# Designing a minibinder for a DUF1795 domain-containing protein

The target is a DUF1795 domain-containing protein from the Bacteroidota/Chlorobiota group.

Target sequence: MLKKLFFIAIIPAIFSTSIFAQETFTNEAAKVSVTLPAGWIYENTEGGIVVHPSEGGFAVFLQVLSGDDLSASLAAADQELQANYTNLQWGEAVARDVNGMSAITVDGTADGILLTVGVIDCPAPNTTLMVGAWGAPDVIERYANDIMLILGSISPAQ

Starting binder: QKQWGEKASFLYELLGPPFMGLIMAKLKGENARKFHQLIRRGNGASPEEQKELLKEIEELVLKNIKSPKLRERIKKIFKKAFEKLEKKIKEQQ

Folding the sequences together gives this model.
Amino acid sequence: MLKKLFFIAIIPAIFSTSIFAQETFTNEAAKVSVTLPAGWIYENTEGGIVVHPSEGGFAVFLQVLSGDDLSASLAAADQELQANYTNLQWGEAVARDVNGMSAITVDGTADGILLTVGVIDCPAPNTTLMVGAWGAPDVIERYANDIMLILGSISPAQ
Amino acid sequence: QKQWGEKASFLYELLGPPFMGLIMAKLKGENARKFHQLIRRGNGASPEEQKELLKEIEELVLKNIKSPKLRERIKKIFKKAFEKLEKKIKEQQ
């Protein structure tokens, strides 16, 4: 009797480790991490990652940059985007705190899509995280909770 | 725990974030899945294979973009990406 009950309790605990669990990605040099919801896809980039839903229509780019000057980093990002878009329009830049890290974010539009650019002061010295989000309005509305989870998970790593 | 930023996707290196972001925002459903499948096939492929994949990728993207101005810009960017791959092929010969 007791051996059978003990054996059954162990088996359910083993299966509690789901293959659908959220995944955390860390950049050791910048000392930051991000967490993706189950079912989101990632790809490595030079100095970063890009993440997106399997159905497309949205992407978040995370890029590690050298620098401590958030305003300069944001201005550089704007220059690159303006050189590549003809109808880019920005809203007001907003200073904010991202899990204890100083940041500046700005929202915009171009070519029928929504954009957000953020620059975050990383724990590592002379290091800035550039965050870029591109999406179709309907896809952003559909995945609003997942998008908030991803962006809210950007945190100092140990 | 997974690391990021060690090896770039071949297409990301060729096109850069502004255009990759635009393309990924415009592609949905089966077209988005095919786009990413082609990228993954090109990662670790030879420059010659990447060139063939790049042609398929350009065709897929242009099918989903109607604006004549934007289509022209996309073609120019892919032309530069093809030139980068052609240079790599020459350097290997």

All structures here, and all verdicts on whether a swap helps, harms or leaves binding alone, come from computation rather than measurement.

## Helix 2 and the N-terminal loop

The design L22E/L27K/R40Q comes out far behind the starting baseline in the prediction. Binder L22 rests against target Y85 and I113, L27 makes a backbone hydrogen bond to target G57, and R40 only grazes the target. The variant cannot be placed reliably. A charge beside that hydrophobic pair is a plausible cost, though the swaps are not separated.

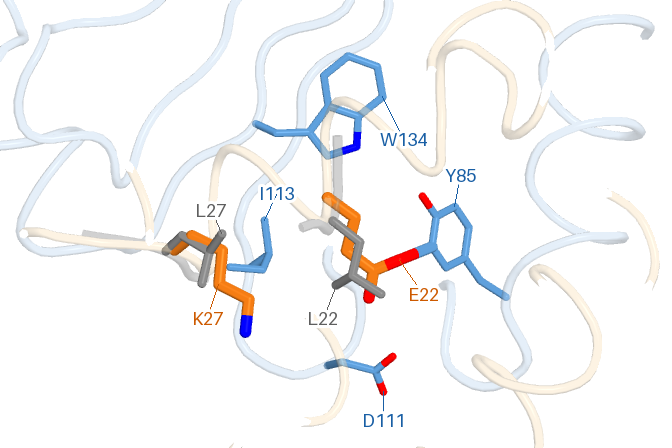
L22E and L27K near target Y85, D111, I113 and W134, with old side chains in gray, new ones in orange and target residues in blue. Only one of the repeated predictions is pictured each time, with dashes for its possible hydrogen bonds; the text goes by what most predictions agree on, which may be fewer bonds.

F19I/A25K/R33M is predicted to diminish binding sharply, with no dependable pose. Binder A25 nestles against target I113, W134 and G135, where a long, charged lysine may not fit. R33M also removes the charge that pairs with target E55, while F19 has little contact to lose.

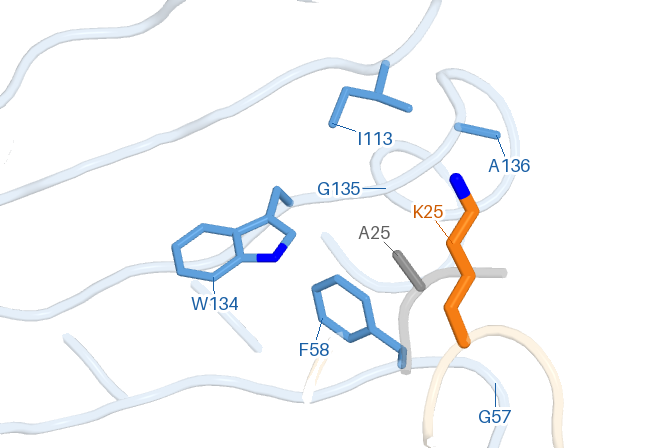
A25K beside target I113, W134 and G135.

For W4H/A25H, the predicted effect is strongly negative, and the binder's position is uncertain. In the baseline, W4 lies among target F25, V32, V34, I49, L62 and L129. Histidine offers that greasy pocket a smaller, more polar ring, and it may be too bulky at binder position 25.

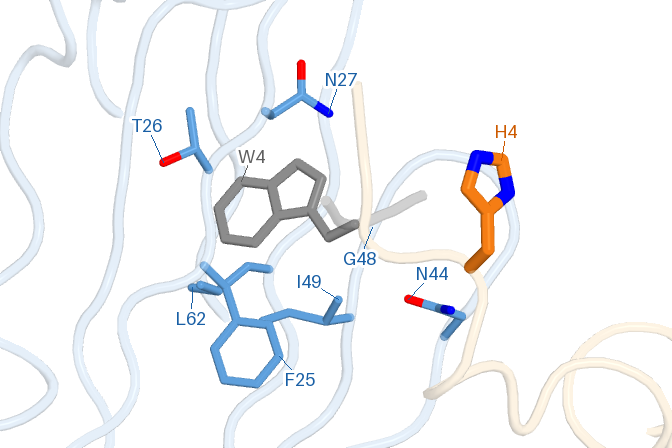
W4H laid onto the baseline pose, near target F25, I49 and L62.

E13D/F19Y/A25L also falls far behind in the prediction and yields no trustworthy complex. Aspartate keeps the negative charge that binder E13 holds near target E46, and tyrosine alters a marginal contact. Leucine at 25 is nonpolar like alanine, so if that swap is responsible, size is the likelier problem.

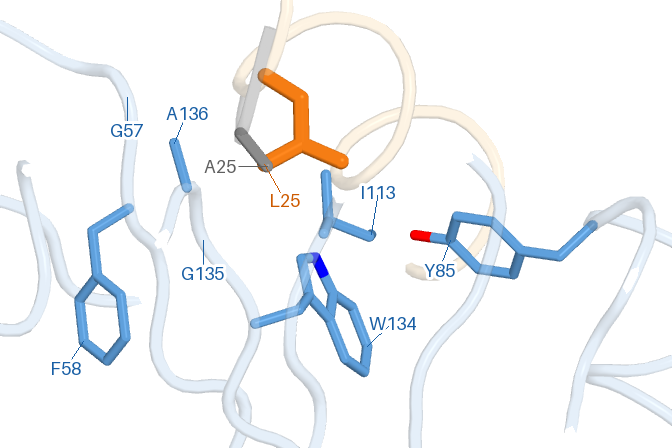
A25L against target Y85, I113, W134 and G135.

## Helix 2, its adjoining loop and binder position 4

L27I/K28D is predicted to diminish binding. Binder I27 keeps the hydrogen bond to target G57, as a backbone interaction can. K28, however, forms a salt bridge with target D138 and leans on V139, whereas D28 merely brushes target E55, G56 and G57. Reversing the charge between two acidic residues is the likely cost, although binder L22 also loses target I113 while gaining a backbone bond to Y85.

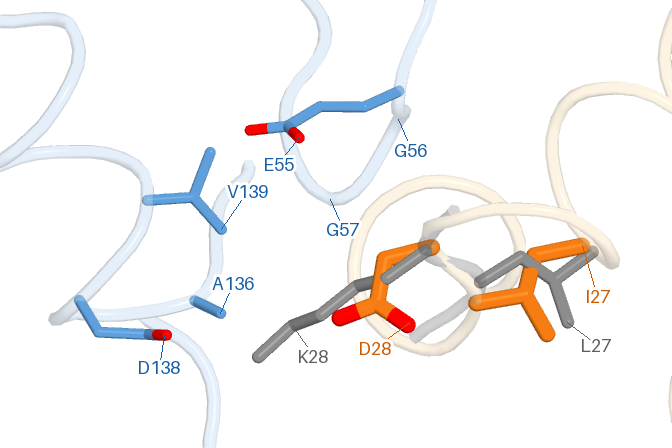
K28D and L27I near target E55, G57, D138 and V139.

W4G/A8P/M24Y comes out behind in the prediction. Binder G4 abandons the tryptophan's pocket, and neighboring G5 loses its backbone bond to target G48. P8 retains alanine's contacts with target T45 and E46. Y24 keeps methionine's contacts with target V50, H52, A59 and F61 and adds a hydrogen bond to E43. The emptied pocket probably outweighs that gain.

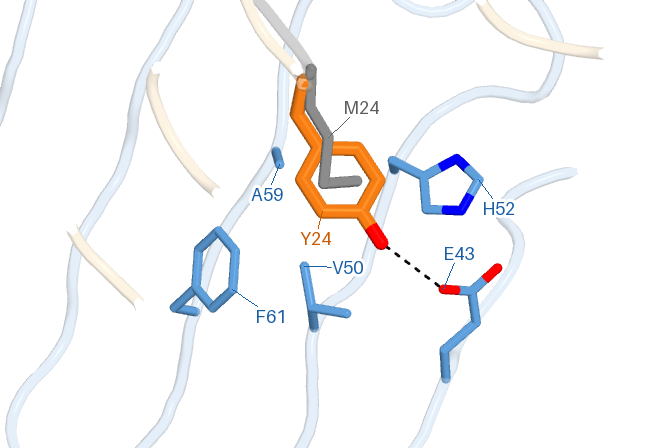
M24Y among target E43, V50, H52, A59 and F61.

The predicted effect of L22P/L27M is negative. Binder M27 preserves the backbone bond to target G57. P22 still touches target Y85 but trades I113 for W134, and binder P18 shifts from target L81 to F61. Proline lacks the amide hydrogen that a helix uses, so it may distort helix 2.

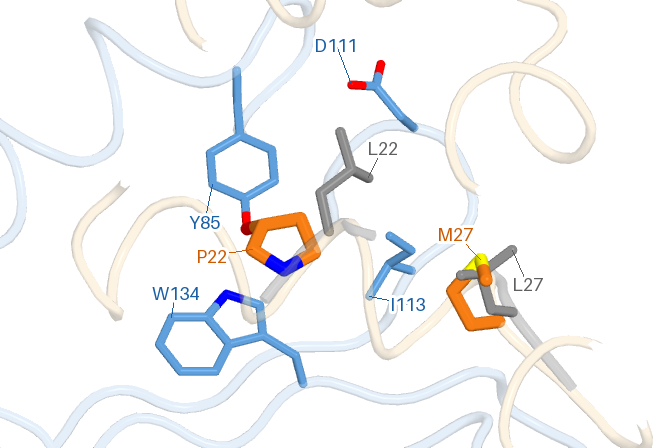
L22P and L27M near target Y85, I113 and W134.

## The N-terminus and outlying contacts

Q1M/E13R/R73L leaves predicted binding about level. Binder R13 turns a like-charge encounter with target E46 into a salt bridge. M1 stays against target T24 and T26 but gives up a hydrogen bond, and L73 exchanges a bond to the target N84 backbone for contact with N84, Y85 and T86. These changes may cancel, or each may matter little. The swaps are not kept.

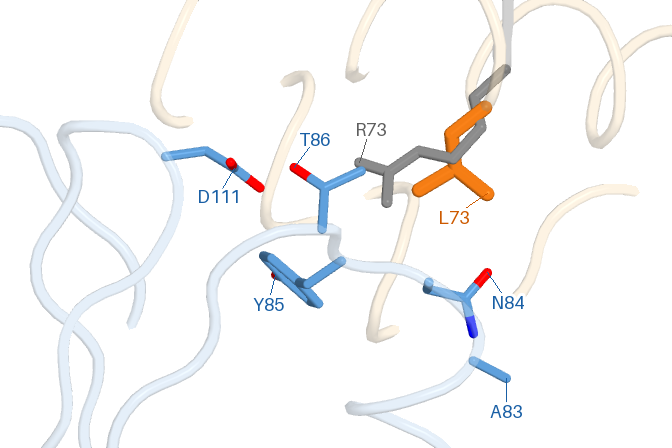
R73L beside target N84, Y85 and T86.

With Q1H/Q3E, the prediction is again essentially unchanged. Binder H1 only skims target T24 and T26, losing glutamine's hydrogen bond. E3 bonds to the backbone of target E28 but brings like charges together. The tip of the binder seems tolerant, and the starting sequence remains the baseline.

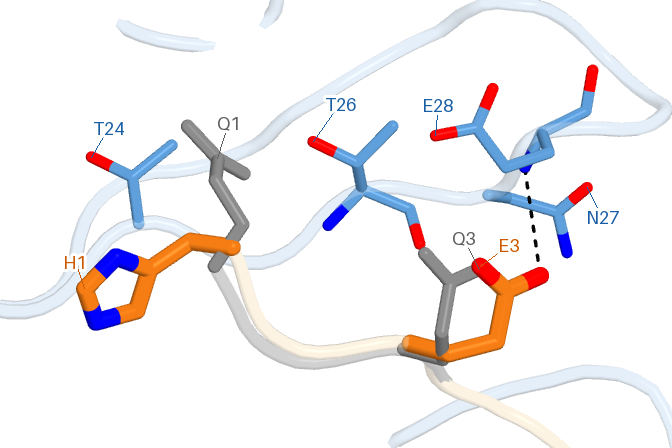
Q3E and Q1H along target T24, T26, N27 and E28.

## The surfaces around target W134 and F25

P17R/A25Q is predicted to diminish binding greatly, despite new polar contacts. Where binder P17 hardly reaches the target, R17 lies against target F61 and Q63 and forms a salt bridge with E80. Q25 bonds to the target A136 backbone and keeps G135, but loses I113 and W134. Binder L22 also loses target I113, K26 its bond to target D111, and K28 its salt bridge to target D138. This suggests that the end of helix 2 is pushed out of place.

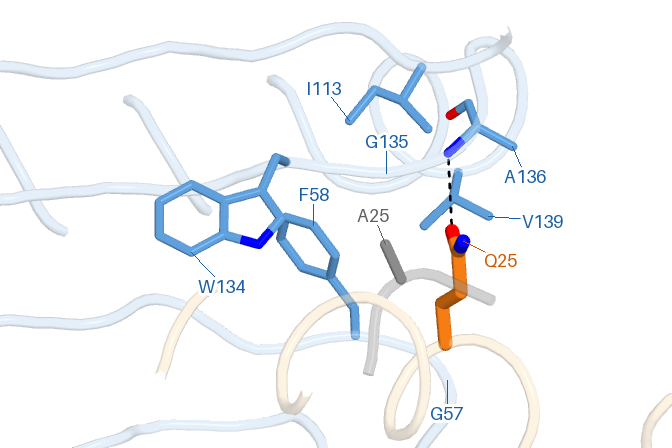
A25Q near target I113, W134, G135 and A136.

A25Q/K28W lands far behind in the prediction, this time without a credible pose. It enlarges the binder's alanine beside target W134 and removes the positive partner of target D138. Glutamine at 25 is common to both of these designs, which casts suspicion on it without isolating it.

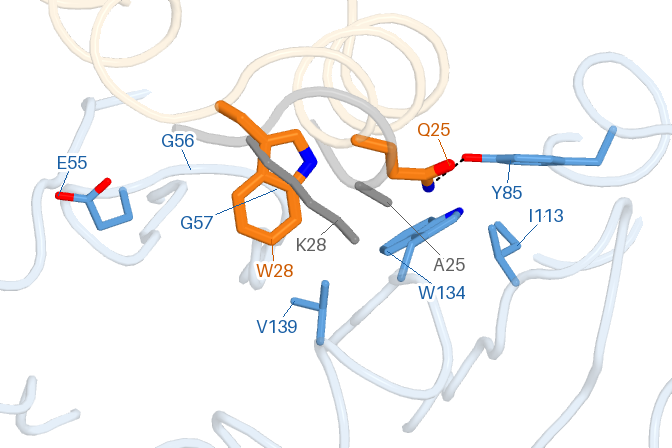
A25Q and K28W near target E55, I113, W134 and V139.

W4Q/L27H/H36V has a strongly negative predicted effect, and no reliable placement emerges. Glutamine is a poor chemical substitute for binder W4 in a hydrophobic pocket. Valine also cannot reproduce the side-chain hydrogen bond from binder H36 to target E43, while the role of L27H is unclear.

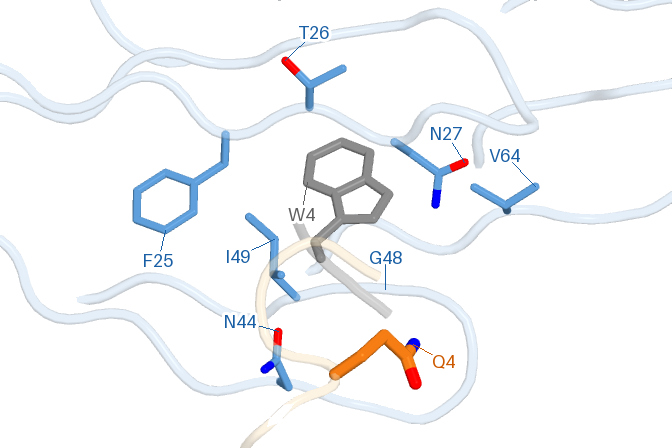
W4Q laid onto the baseline pose, near target F25, I49 and V64.

The prediction puts L22Y/A25G far behind as well. Binder Y22 keeps leucine's contacts with target Y85 and I113, but G25 only skirts target I113, W134 and G135. Glycine removes the methyl group and tends to destabilize helices. Together with the larger replacements, this suggests that alanine is close to the ideal size, although position 25 is never changed alone.

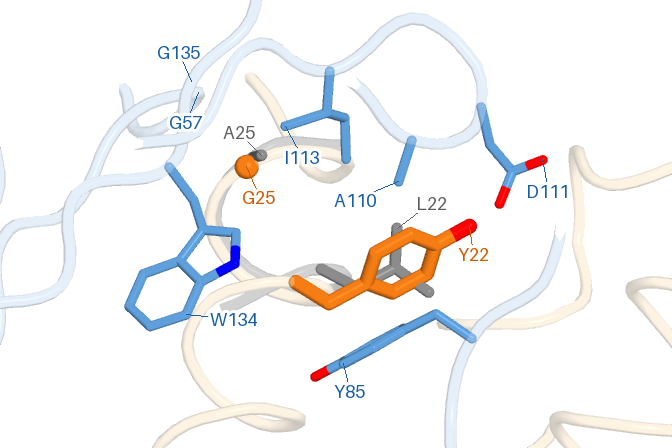
A25G and L22Y near target Y85, I113, W134 and G135.

## The surface around target F61 and the N-terminal loop

Y12H/P68E comes out ahead in the prediction and becomes the baseline. Binder Y12 contacts target T45 and F61. H12 keeps both, adds V50 and forms a hydrogen bond with E43, although binder G5 loses its bond to target G48. A compact polar ring appears to suit this border between acidic and hydrophobic surface. Binder position 68 has no lasting target contact before or after, but an indirect contribution cannot be excluded.

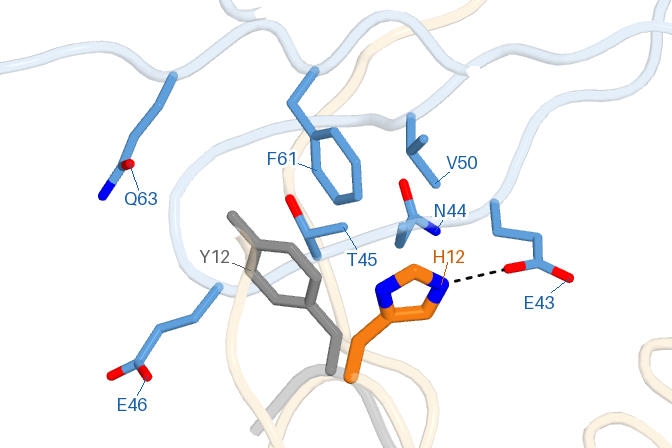
Y12H among target E43, T45, V50 and F61.

Against this new baseline, K7L/A8Q/P17E is predicted to diminish binding severely, leaving no convincing pose. Binder K7 only grazes target N44, A8 sits against T45, and P17 now lies on F61. Glutamine may crowd position 8, and glutamate would put a charge by an aromatic ring, with acidic target E80 nearby.

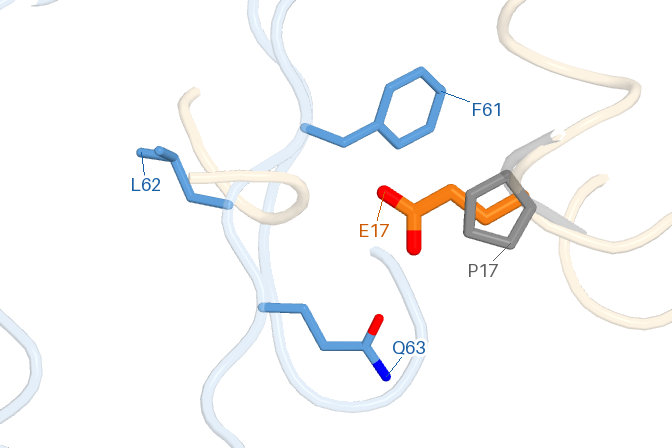
P17E laid onto the baseline pose, near target F61, L62 and Q63.

For W4G/A8P, the predicted effect is heavily negative, and the complex is no longer well defined. Glycine cannot replace binder W4 against target I49, L62, V64 and L129, and proline restricts the loop beside target T45. The same pair retained a pose when combined with M24Y, but the baseline has changed too, so tyrosine cannot be credited with the difference.

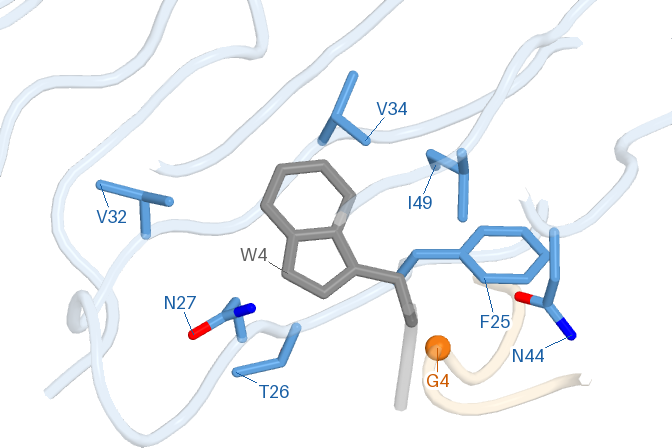
W4G laid onto the baseline pose, near target F25, V32, V34 and I49.

P17M/F19I/L70V is predicted to boost binding, and all three swaps join the baseline. Binder M17 extends proline's contact with target F61 to M130 and W134. I19 only brushes target N84, and V70 touches D111 as leucine did. Elsewhere, binder W4 gains target F25, while Q1 lets go of target T24 and T26. A flexible hydrophobic side chain at 17 is the likeliest source of the gain, and would fit the poorer showing of designs carrying arginine or glutamate there, but it is not tested alone.

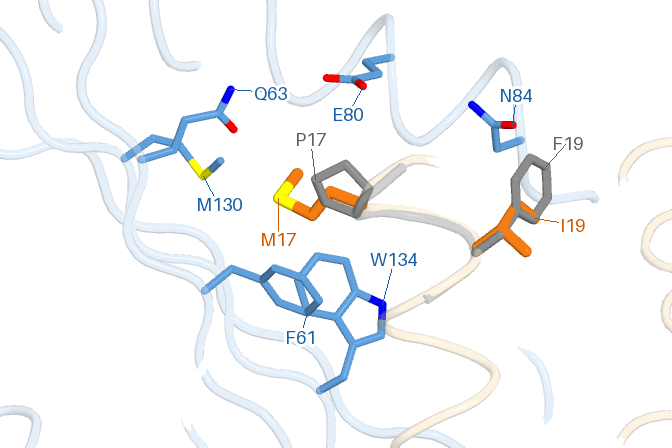
P17M and F19I near target F61, N84, M130 and W134.

E6L/A8Y/G21W comes out far behind in the prediction and gives no reliable pose. In the baseline, binder E6 just reaches target N44, A8 lies against T45 and E46, and G21 faces F61 and W134 with little contact. That may reflect a lack of room rather than a cavity to fill, so either new aromatic ring could obstruct the fit.

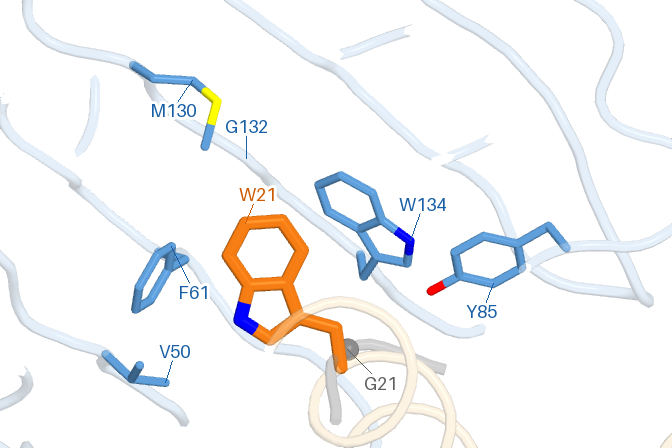
G21W near target F61, M130 and W134.

## What the target wants from a binder

The best design overall carries Y12H/P17M/F19I/P68E/L70V. It comes out ahead of the starting binder in the prediction, and its interface is modelled with confidence.

Final binder: QKQWGEKASFLHELLGMPIMGLIMAKLKGENARKFHQLIRRGNGASPEEQKELLKEIEELVLKNIKSEKVRERIKKIFKKAFEKLEKKIKEQQ

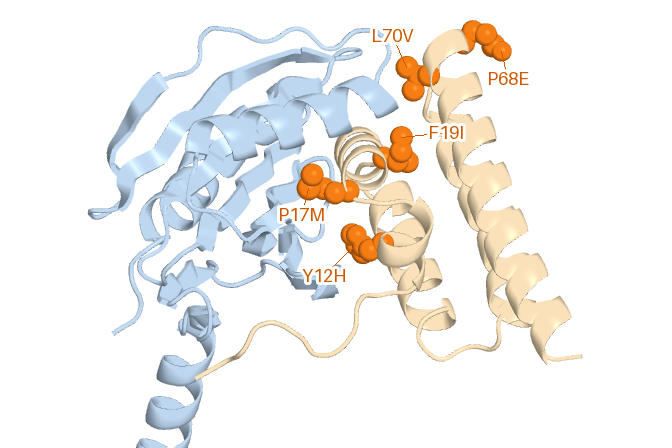
The whole final complex, with the target in pale blue, the binder in pale orange and side chains that differ from the start as orange spheres.

The predictions favor a large hydrophobic anchor, binder W4, in the pocket around target F25, I49, L62 and L129. Along helix 2, they favor nonpolar side chains of matched size: M17 reaching target F61, M130 and W134, a helix-compatible residue such as leucine at 22, and alanine at 25 against target I113, W134 and G135. Binder P18, against target L81, and M24, against target V50, H52 and A59, extend this contact surface.

At the polar margins, the favored design has binder H12 and H36 bonding to target E43, and positive K28 paired with target D138. Binder positions 1 and 3 appear flexible in their requirements, and position 27 contributes mainly through its backbone.

The predictions argue against smaller or polar residues at binder position 4, larger or smaller ones at 25, charge at 17, charge or proline at 22, an acid at 28, and bulk at 8 or 21. Because every design combines swaps, these preferences are inferences, best supported at positions 4 and 25. An added hydrogen bond or salt bridge is not enough for a predicted gain when the hydrophobic fit suffers.